# Editing a minibinder against Synaptotagmin-6-like

The target was Synaptotagmin-6-like from Amniota, possibly a single domain of the protein.

Target sequence: MEARPSGPKDVESVDLGEIMFSLCYLPTAGRLTLTVIKCRNLKAMDITGYSDPYVKVSLICDGRRLKKKKTTIKKNTLNPVYNEAIIFDIPPENMDQVSLLISVMDYDR

Starting minibinder: QRERLEAFLRVFEKAAEAVAEIKKNGEGTWSVPLKVPDPEVEIRNTDGAITLIFWIRFNSDSNGTFVIPLKAFVEAIKELQ

Computed backbone of the complex, before any changes:
């Protein structure tokens, strides 16, 4: 379909990090699955090179964190590949009250 | 970030349209890209289970922090349940 590397791309793609993830909800089970697939082109932190990225995922209700989960830590990379499922059990009647907060983090920081 | 939230709402609106079209045409397992400029999203149906696959670009200064309202997501896919 769409070619991701299409167009004159020096301006947009040079400074942009990327995250790929999927989201699936099964209401019968009350199961929300967020699969963190990968990140690309993460920001280099300092002279030691980029440290150890992971992805933190928090379930938020009314500005408060109800639960926090995270991927494993990938060492010494700006292009981590995860393919890790993060599962929250959320009854359907509660889904309209919550949000996901997704943050790309650096463990060595 | 108000612009990021509006982008997710557009994605969920387009996903709902795709779900409605699927009911007309289809069974089985398939994947199609949604027609939105940003973020890039694919909607996938695996025997009735709907998955949205996001590819999000973020400013290097922000370290990739996003909020996704789950109400809008659930509303977008409930027609296939």
């Amino acid at each position: 379909m769409e070619a991701r590397p299409s167009g004159p791309k020096d301006v947009e793609s040079v400074d942009l990090g990327e995250i790929m993830f999927s989201l699936c909800y099964l209401p019968t089970a009350g199961r929300l699955t967020l699969t963190v697939i990968k990140c690309r082109n993460l920001k280099a932190m300092d002279i030691t090179g980029y440290s150890d990225p992971y992805v933190k995922v928090s379930l938020i209700c009314d500005g408060r964190r109800l639960k926090k989960k995270k991927t494993t830590i990938k060492k010494n990379t700006l292009n981590p590949v995860y393919n890790e499922a993060i599962i929250f059990d959320i009854p359907p009647e509660n889904m309209d009250q919550v949000s996901l907060l997704i943050s790309v983090m650096d463990y060595d920081r | 970030q108000r612009e990021r939230l509006e982008a997710f709402l557009r994605v969920f609106e387009k996903a709902a349209e795709a779900v409605a079209e699927i009911k007309k045409n289809g069974e089985g397992t398939w994947s199609v890209p949604l027609k939105v400029p940003d973020p890039e999203v694919e909607i996938r149906n695996t025997d009735g289970a709907i998955t949205l696959i996001f590819w999000i670009r973020f400013n290097s200064d922000s370290n990739g922090t996003f909020v996704i309202p789950l109400k809008a997501f659930v509303e977008a896919i409930k027609e296939l349940q």

No experimental measurements lie behind this account; the structures and the binding outcomes are all computed predictions.

Trial 1. The edit D61K reversed a charge in a binder loop, where the aspartate formed a salt bridge with target K43. Predicted binding was essentially unchanged. The lysine found no lasting partner on the target, which suggests that the salt bridge had contributed little, as is common for ion pairs exposed to water. The starting sequence remained the best design so far.

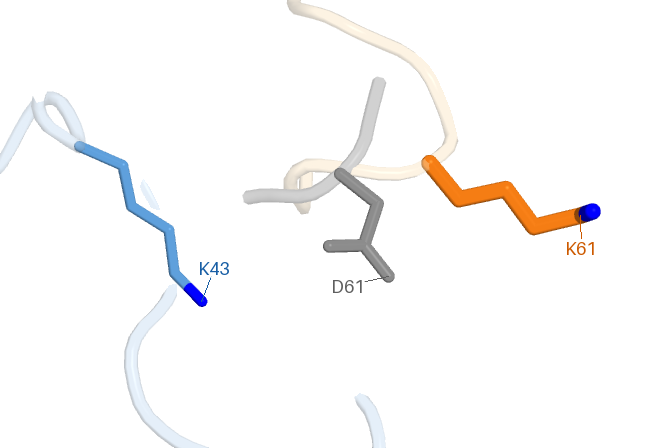
D61K is shown near target K43, with the old side chain in gray, the new one in orange and target residues in blue. In every panel, a dashed line is a polar contact in that particular model; the text follows the consensus of the predictions, so the two can differ.

Trial 2. N63G+L70A shrank a loop asparagine that grazed target V104 and a second-helix leucine that lay against target L32, M95, V98 and L100. The pair was predicted to bind better and became the best design so far. A70 kept the backbone hydrogen bond to V98 and packed against that residue alone, while G63 brushed target L16. Binder F58 and S60 gained backbone hydrogen bonds to target L16 and V14, respectively. A flexible glycine may have let the loop settle, or alanine may have eased crowding; the two effects could not be separated.

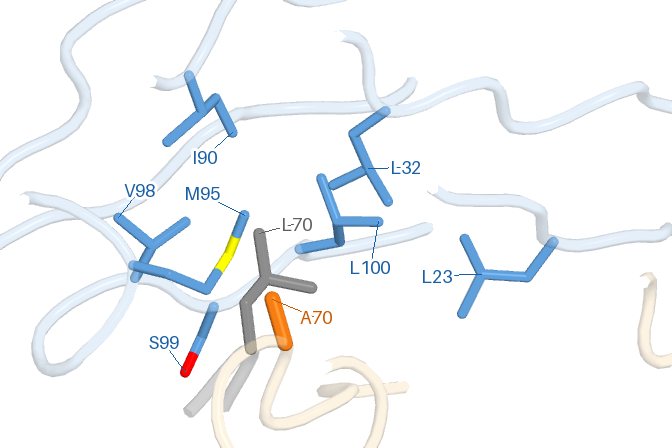
L70A is shown with target L32, M95, V98 and L100 among the surrounding residues.

Trial 3. In F54W+K71H, the first edit fell on the binder's third strand, where F54 packed against target F21 and shared a backbone hydrogen bond with it. K71, in the second helix, rested on target D96. The design ranked lower and was set aside. W54 reached target L23 and H71 added a backbone bond to target V98, but binder W55 lost its hydrogen bond to target E18. The larger ring may have nudged the strand, or mostly neutral histidine may have suited the acidic D96 less well.

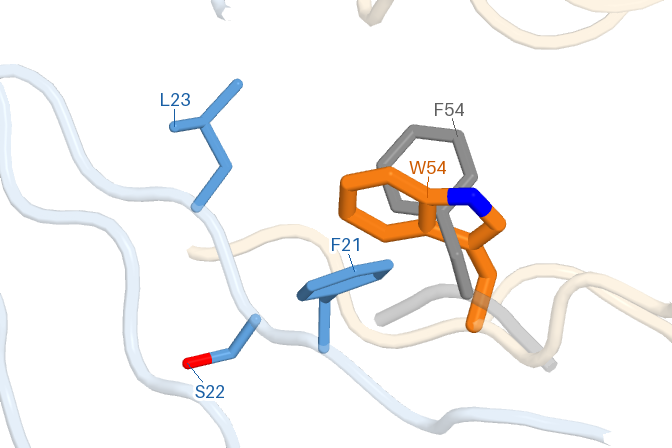
F54W is shown beside target F21, S22 and L23.

Trial 4. F54Y+S60Q added a hydroxyl to the ring lying on target F21 and lengthened a loop serine that hydrogen-bonded to the backbone of target V14. Predicted binding was greatly reduced. Y54 touched F21 and L23, while Q60 left V14 and bonded to the target backbone at D15, N41 and K43. Binder F58 lost its hold on target L16. The new bonds may have been poor compensation for a rearranged loop, though a hydroxyl among nonpolar groups could also have been costly.

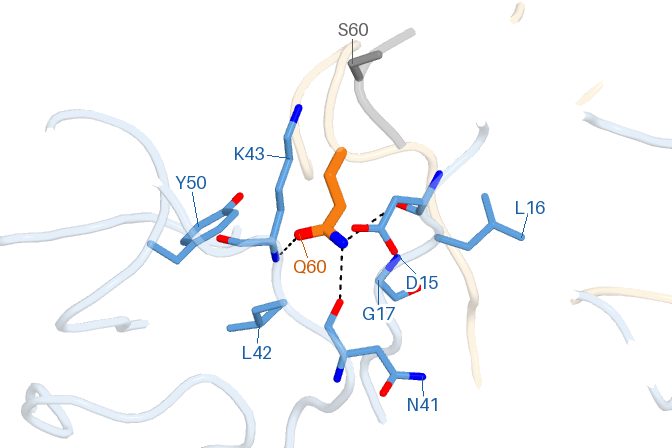
S60Q is shown with target D15, L16, N41 and K43, the old binder laid onto the new pose.

Trial 5. W55N+I68V reduced a side chain on each of two binder strands. W55, on the third, hydrogen-bonded to target E18 and covered M20, K38 and R40; I68, on the fourth, packed against target F21 and I102. The edits were predicted to weaken binding sharply. V68 preserved the isoleucine's contacts, whereas N55 hardly reached the target, and the backbone bonds to target V14 and L16 disappeared. Losing the broad tryptophan surface seemed the likelier cause, although neither edit was tested alone.

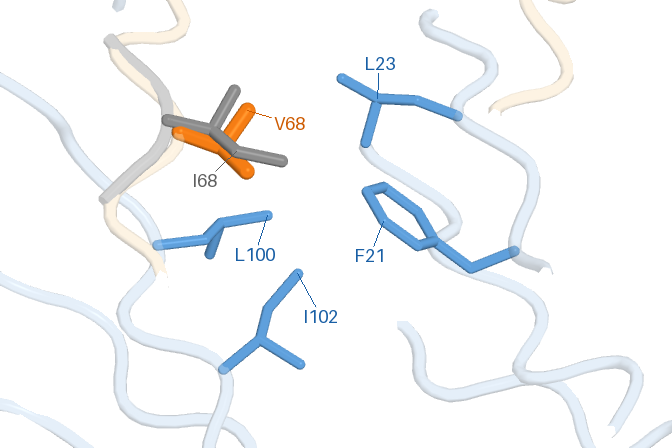
I68V is shown among target F21, L23, L100 and I102.

Trial 6. A49L+F73S enlarged a third-strand alanine that just reached target L26 and removed a second-helix ring that lay across target L23, C24, Y25 and L32. This design underperformed in silico. L49 gained packing against C24 and L26, but S73 made only glancing contacts. A small polar side chain probably left this largely hydrophobic patch uncovered, at a cost that the added leucine could not repay.

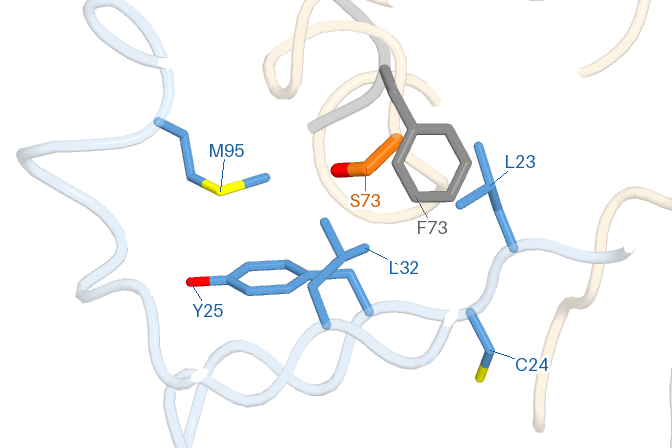
F73S is shown with target L23, C24, Y25, L32 and M95.

Trial 7. F58A removed a ring from the binder's third strand that touched target L16, G17, E18, I19, Y50 and V104. The result ranked far lower than the best design so far. Alanine retained the backbone hydrogen bonds to L16 and G17 but none of the packing. With only this edit made, the likely lesson was that the ring itself anchored this end of the strand, and that backbone pairing could not stand in for it.

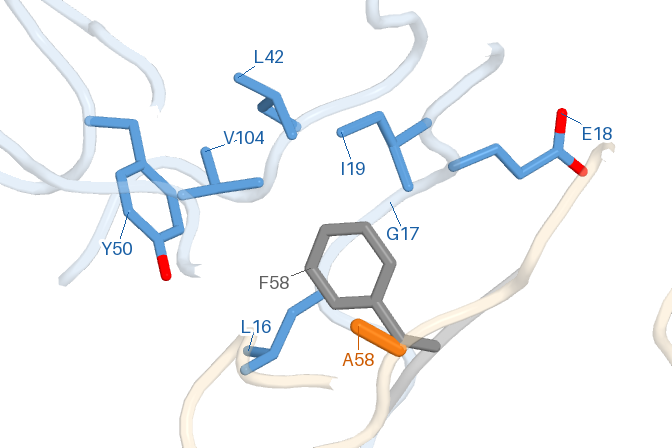
F58A is shown with target L16, G17, E18, I19, Y50 and V104.

Trial 8. N59D+F66V placed a negative charge where the binder's asparagine touched target S13 and shrank a fourth-strand phenylalanine that packed against target I19 and I102. The design was predicted to bind much worse. V66 kept only the backbone bond to I102, and D59 merely skimmed target V14 and L16. Valine was probably too short to reach the two isoleucines, although an aspartate near the target's acidic E12 and D15 may have shared the blame.

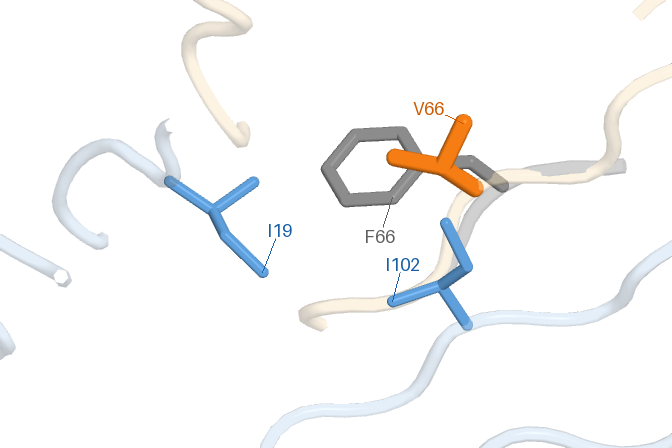
F66V is shown beside target I19 and I102.

Trial 9. R57A cut back a third-strand arginine that lay against target E18. Predicted binding fell steeply. The alanine made only faint contact with target G17 and E18. Arginine offers both a long side chain for packing and a positive charge that complements glutamate, and losing these probably mattered. Alanine's weaker preference for strands may have contributed too.

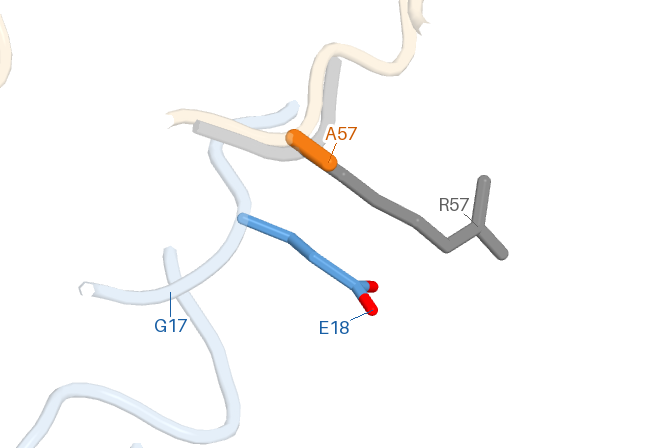
R57A is shown next to target G17 and E18.

Trial 10. S60D+V74K introduced two charges into the binder. S60 bonded to the backbone of target V14, and V74, in the second helix, packed against target Y25 and M95. The pair underperformed badly in silico. D60 kept the bond between backbones but lost the one made by the serine hydroxyl, which a charged carboxylate cannot donate. K74 gave up Y25 and formed a salt bridge with target D96. Either loss may have outweighed the new ion pair.

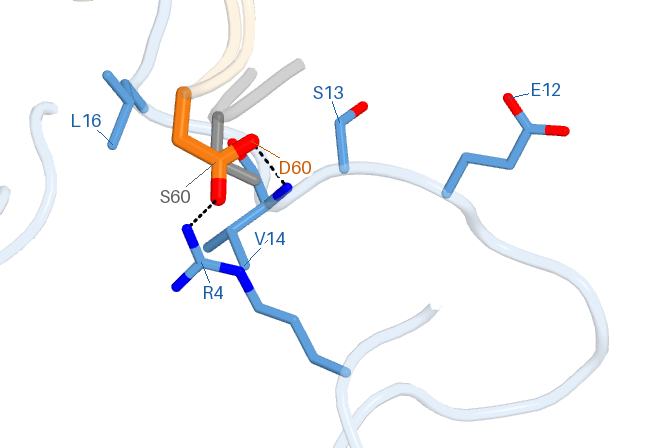
S60D is shown with target E12, S13, V14 and L16.

Trial 11. F12M altered the binder's first helix, where the phenylalanine only brushed target L23. The edit was predicted to weaken binding. Methionine had no steady contact with the target, and binder V74 slipped off target Y25, though a few contacts appeared elsewhere. These changes offered no clear explanation; the ring may have helped to hold the binder's own fold in shape.

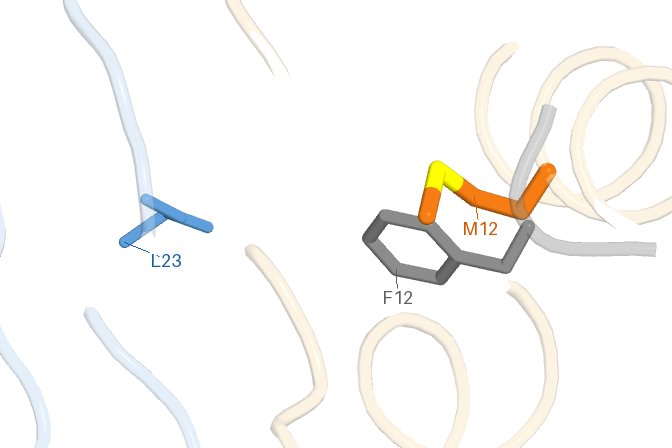
F12M is shown near target L23.

Trial 12. F58N put a small polar amide in place of the binder ring that spanned target L16 through I19, Y50 and V104. Predicted binding was again much reduced. Like alanine in trial 7, asparagine held the backbone bonds to L16 and G17 and lost the packing, and binder W55 no longer bonded to target E18. The agreement between the two trials pointed to a need for a large nonpolar side chain here.

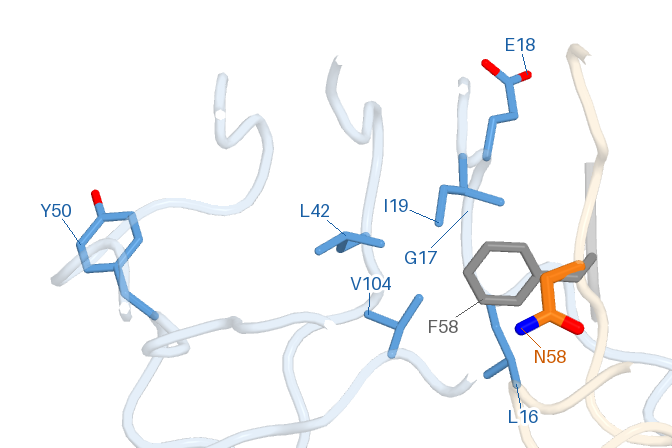
F58N is shown with target L16, G17, E18, I19, Y50 and V104.

Trial 13. I56N changed a third-strand isoleucine that made a backbone hydrogen bond to target I19 and packed against target F21. The design ranked much lower. The backbone bond survived, but the side-chain contact with F21 did not. Isoleucine suits both a strand and an aromatic neighbor, whereas asparagine probably paid to shed its water without finding a polar partner.

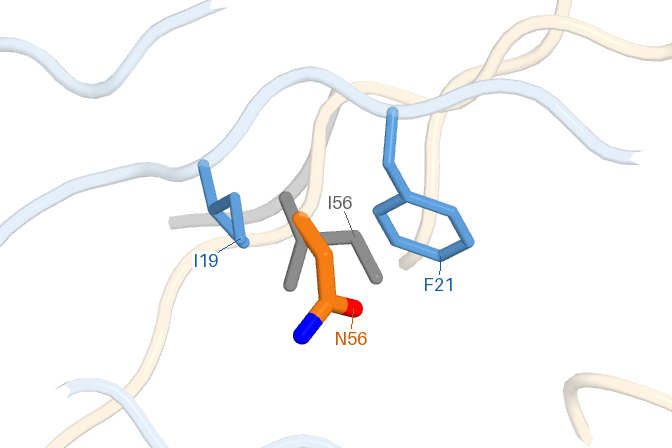
I56N is shown beside target I19 and F21.

Trial 14. F12M+I68Q combined the first-helix edit near target L23 with replacement of the isoleucine that packed against target F21 and I102 and bonded to the backbone of L100. This design was predicted to bind far worse. M12 again had no steady contact, and Q68 lost both the packing and the backbone bond, only grazing target S99. Because F12M alone had cost less, the polar glutamine in a hydrophobic site probably accounted for the extra loss.

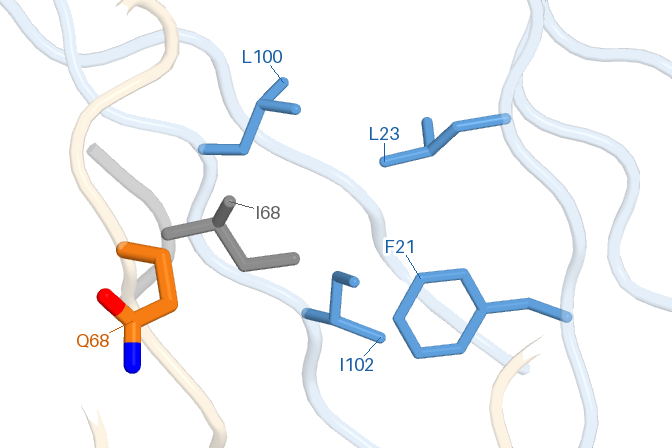
I68Q is shown among target F21, L23, L100 and I102.

Trial 15. L52A shortened a third-strand leucine whose contact with the target was a backbone hydrogen bond to L23. Predicted binding dropped sharply. Alanine kept that bond, so the interface contacts did not account for the result. The leucine may have supported the binder's core, keeping the strand positioned for pairing.

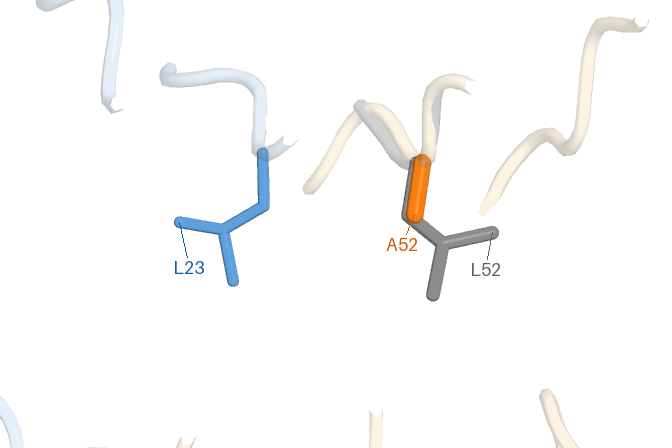
L52A is shown next to target L23.

Trial 16. F58Y+V67I added a hydroxyl to the binder ring that touched target L16 through I19, Y50 and V104, and enlarged a fourth-strand valine that skimmed target S99, L100 and L101. The pair ranked lower. I67 now packed against L101, while Y58 kept its backbone bonds but lost contact with I19 and Y50. The hydroxyl may have pushed the ring out of its preferred seat, although the edits were not separated.

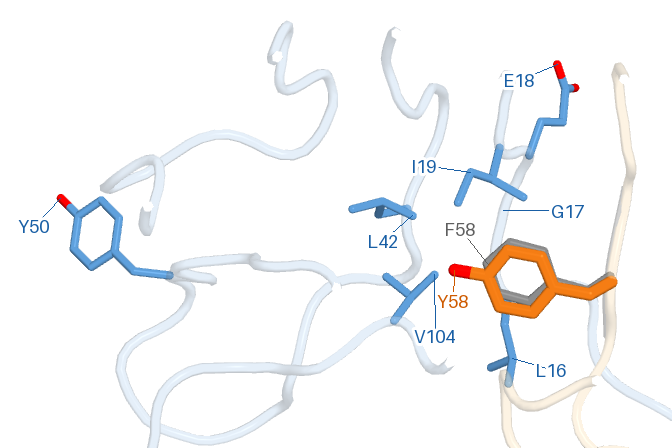
F58Y is shown with target L16, G17, E18, I19, Y50 and V104.

Trial 17. F58Y+F73Y repeated the edit near target I19 and Y50 and also added a hydroxyl to the helix ring covering target L23, C24, Y25 and L32. Together they were predicted to weaken binding greatly. Y58 lost the same contacts as before, and Y73 gained a hydrogen bond to the backbone of Y25 but left L32. The larger drop than in trial 16 hinted that this bond was a poor trade for packing, though the absence of V67I could also have mattered.

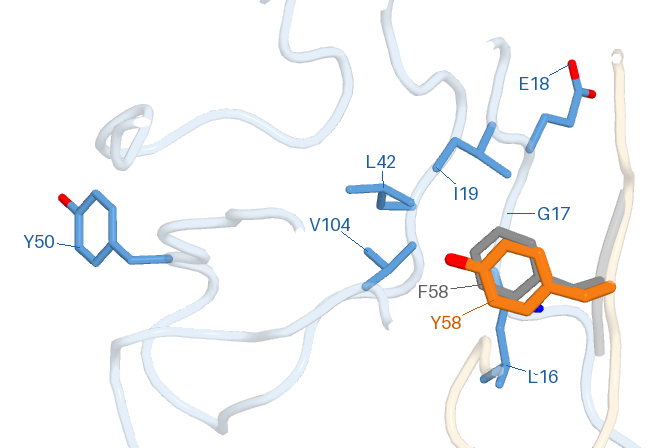
F58Y is shown amid target L16, G17, E18, I19, Y50 and V104.

Trial 18. I68Y placed an aromatic ring where the binder's isoleucine fitted against target F21 and I102. The design strongly underperformed in silico. Tyrosine kept the backbone bond to target L100 but packed against L23 and L100 in place of the original partners. Taken with the glutamine in trial 14, this suggested that the site favored a compact aliphatic side chain.

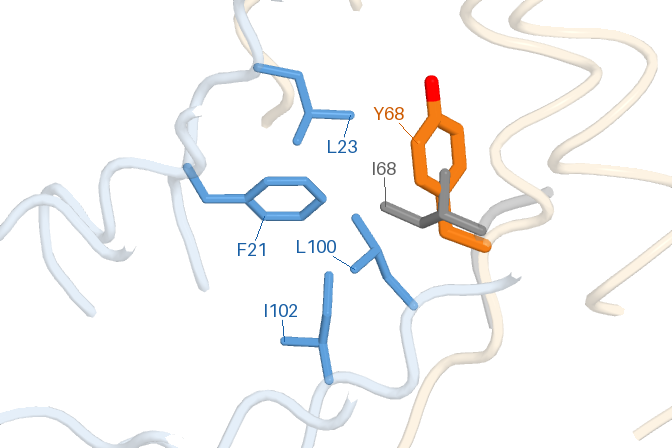
I68Y is shown among target F21, L23, L100 and I102.

Trial 19. K71R exchanged one positive residue for another in the binder's second helix, where lysine rested on target D96. Predicted binding was improved, and the edit was kept. Arginine formed a salt bridge with D96, packed against target M95 and gained a backbone hydrogen bond to target V98. Histidine had made that backbone bond in trial 3, alongside another edit and with no net benefit, so the gain more plausibly came from arginine's reach and its flat, charged tip pairing with the aspartate.

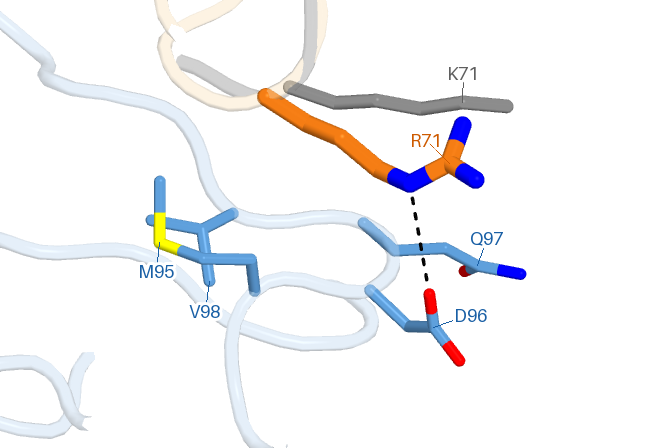
K71R is shown with target M95, D96, Q97 and V98.

The best design overall carried N63G+L70A+K71R. It ranked far higher than the starting design, and its interface was predicted with confidence.

Final minibinder: QRERLEAFLRVFEKAAEAVAEIKKNGEGTWSVPLKVPDPEVEIRNTDGAITLIFWIRFNSDSGGTFVIPARAFVEAIKELQ

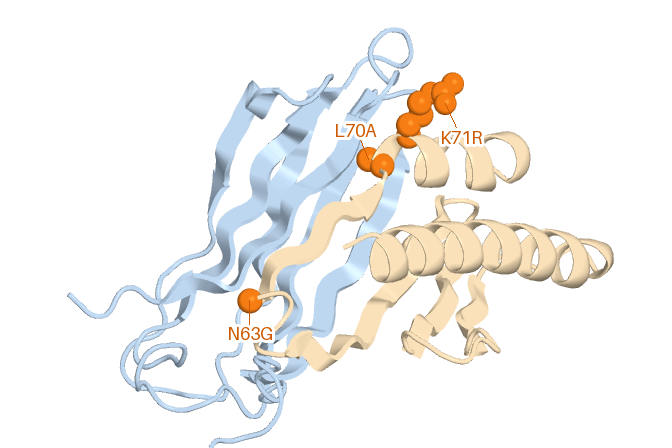
The whole final complex is shown with the target in pale blue, the binder in pale orange and the side chains that differ from the start as orange spheres.

For this target, the predictions favored a binder that paired backbones along two stretches: its third strand and the following loop with target V14 to L23, and its fourth strand and the start of its second helix with target V98 to V104. That pairing needed nonpolar side chains behind it. The clearest preferences were for phenylalanine at binder position 58, against target I19, Y50 and V104, and isoleucine at 56 and 68, against target F21. Paired edits gave less certain support for binder F54, W55, F66, F73 and V74, and for S60 beside target V14.

The predictions also favored arginine at binder positions 57 and 71, facing target E18 and D96, and the combination of glycine at 63 with alanine at 70, while the charge at 61 mattered little. Binder F12 and L52 were worth keeping despite their sparse target contacts. The changes to avoid were shrinking the hydrophobic anchors, making them polar, or trading their close fit for a bulkier ring or an extra hydrogen bond.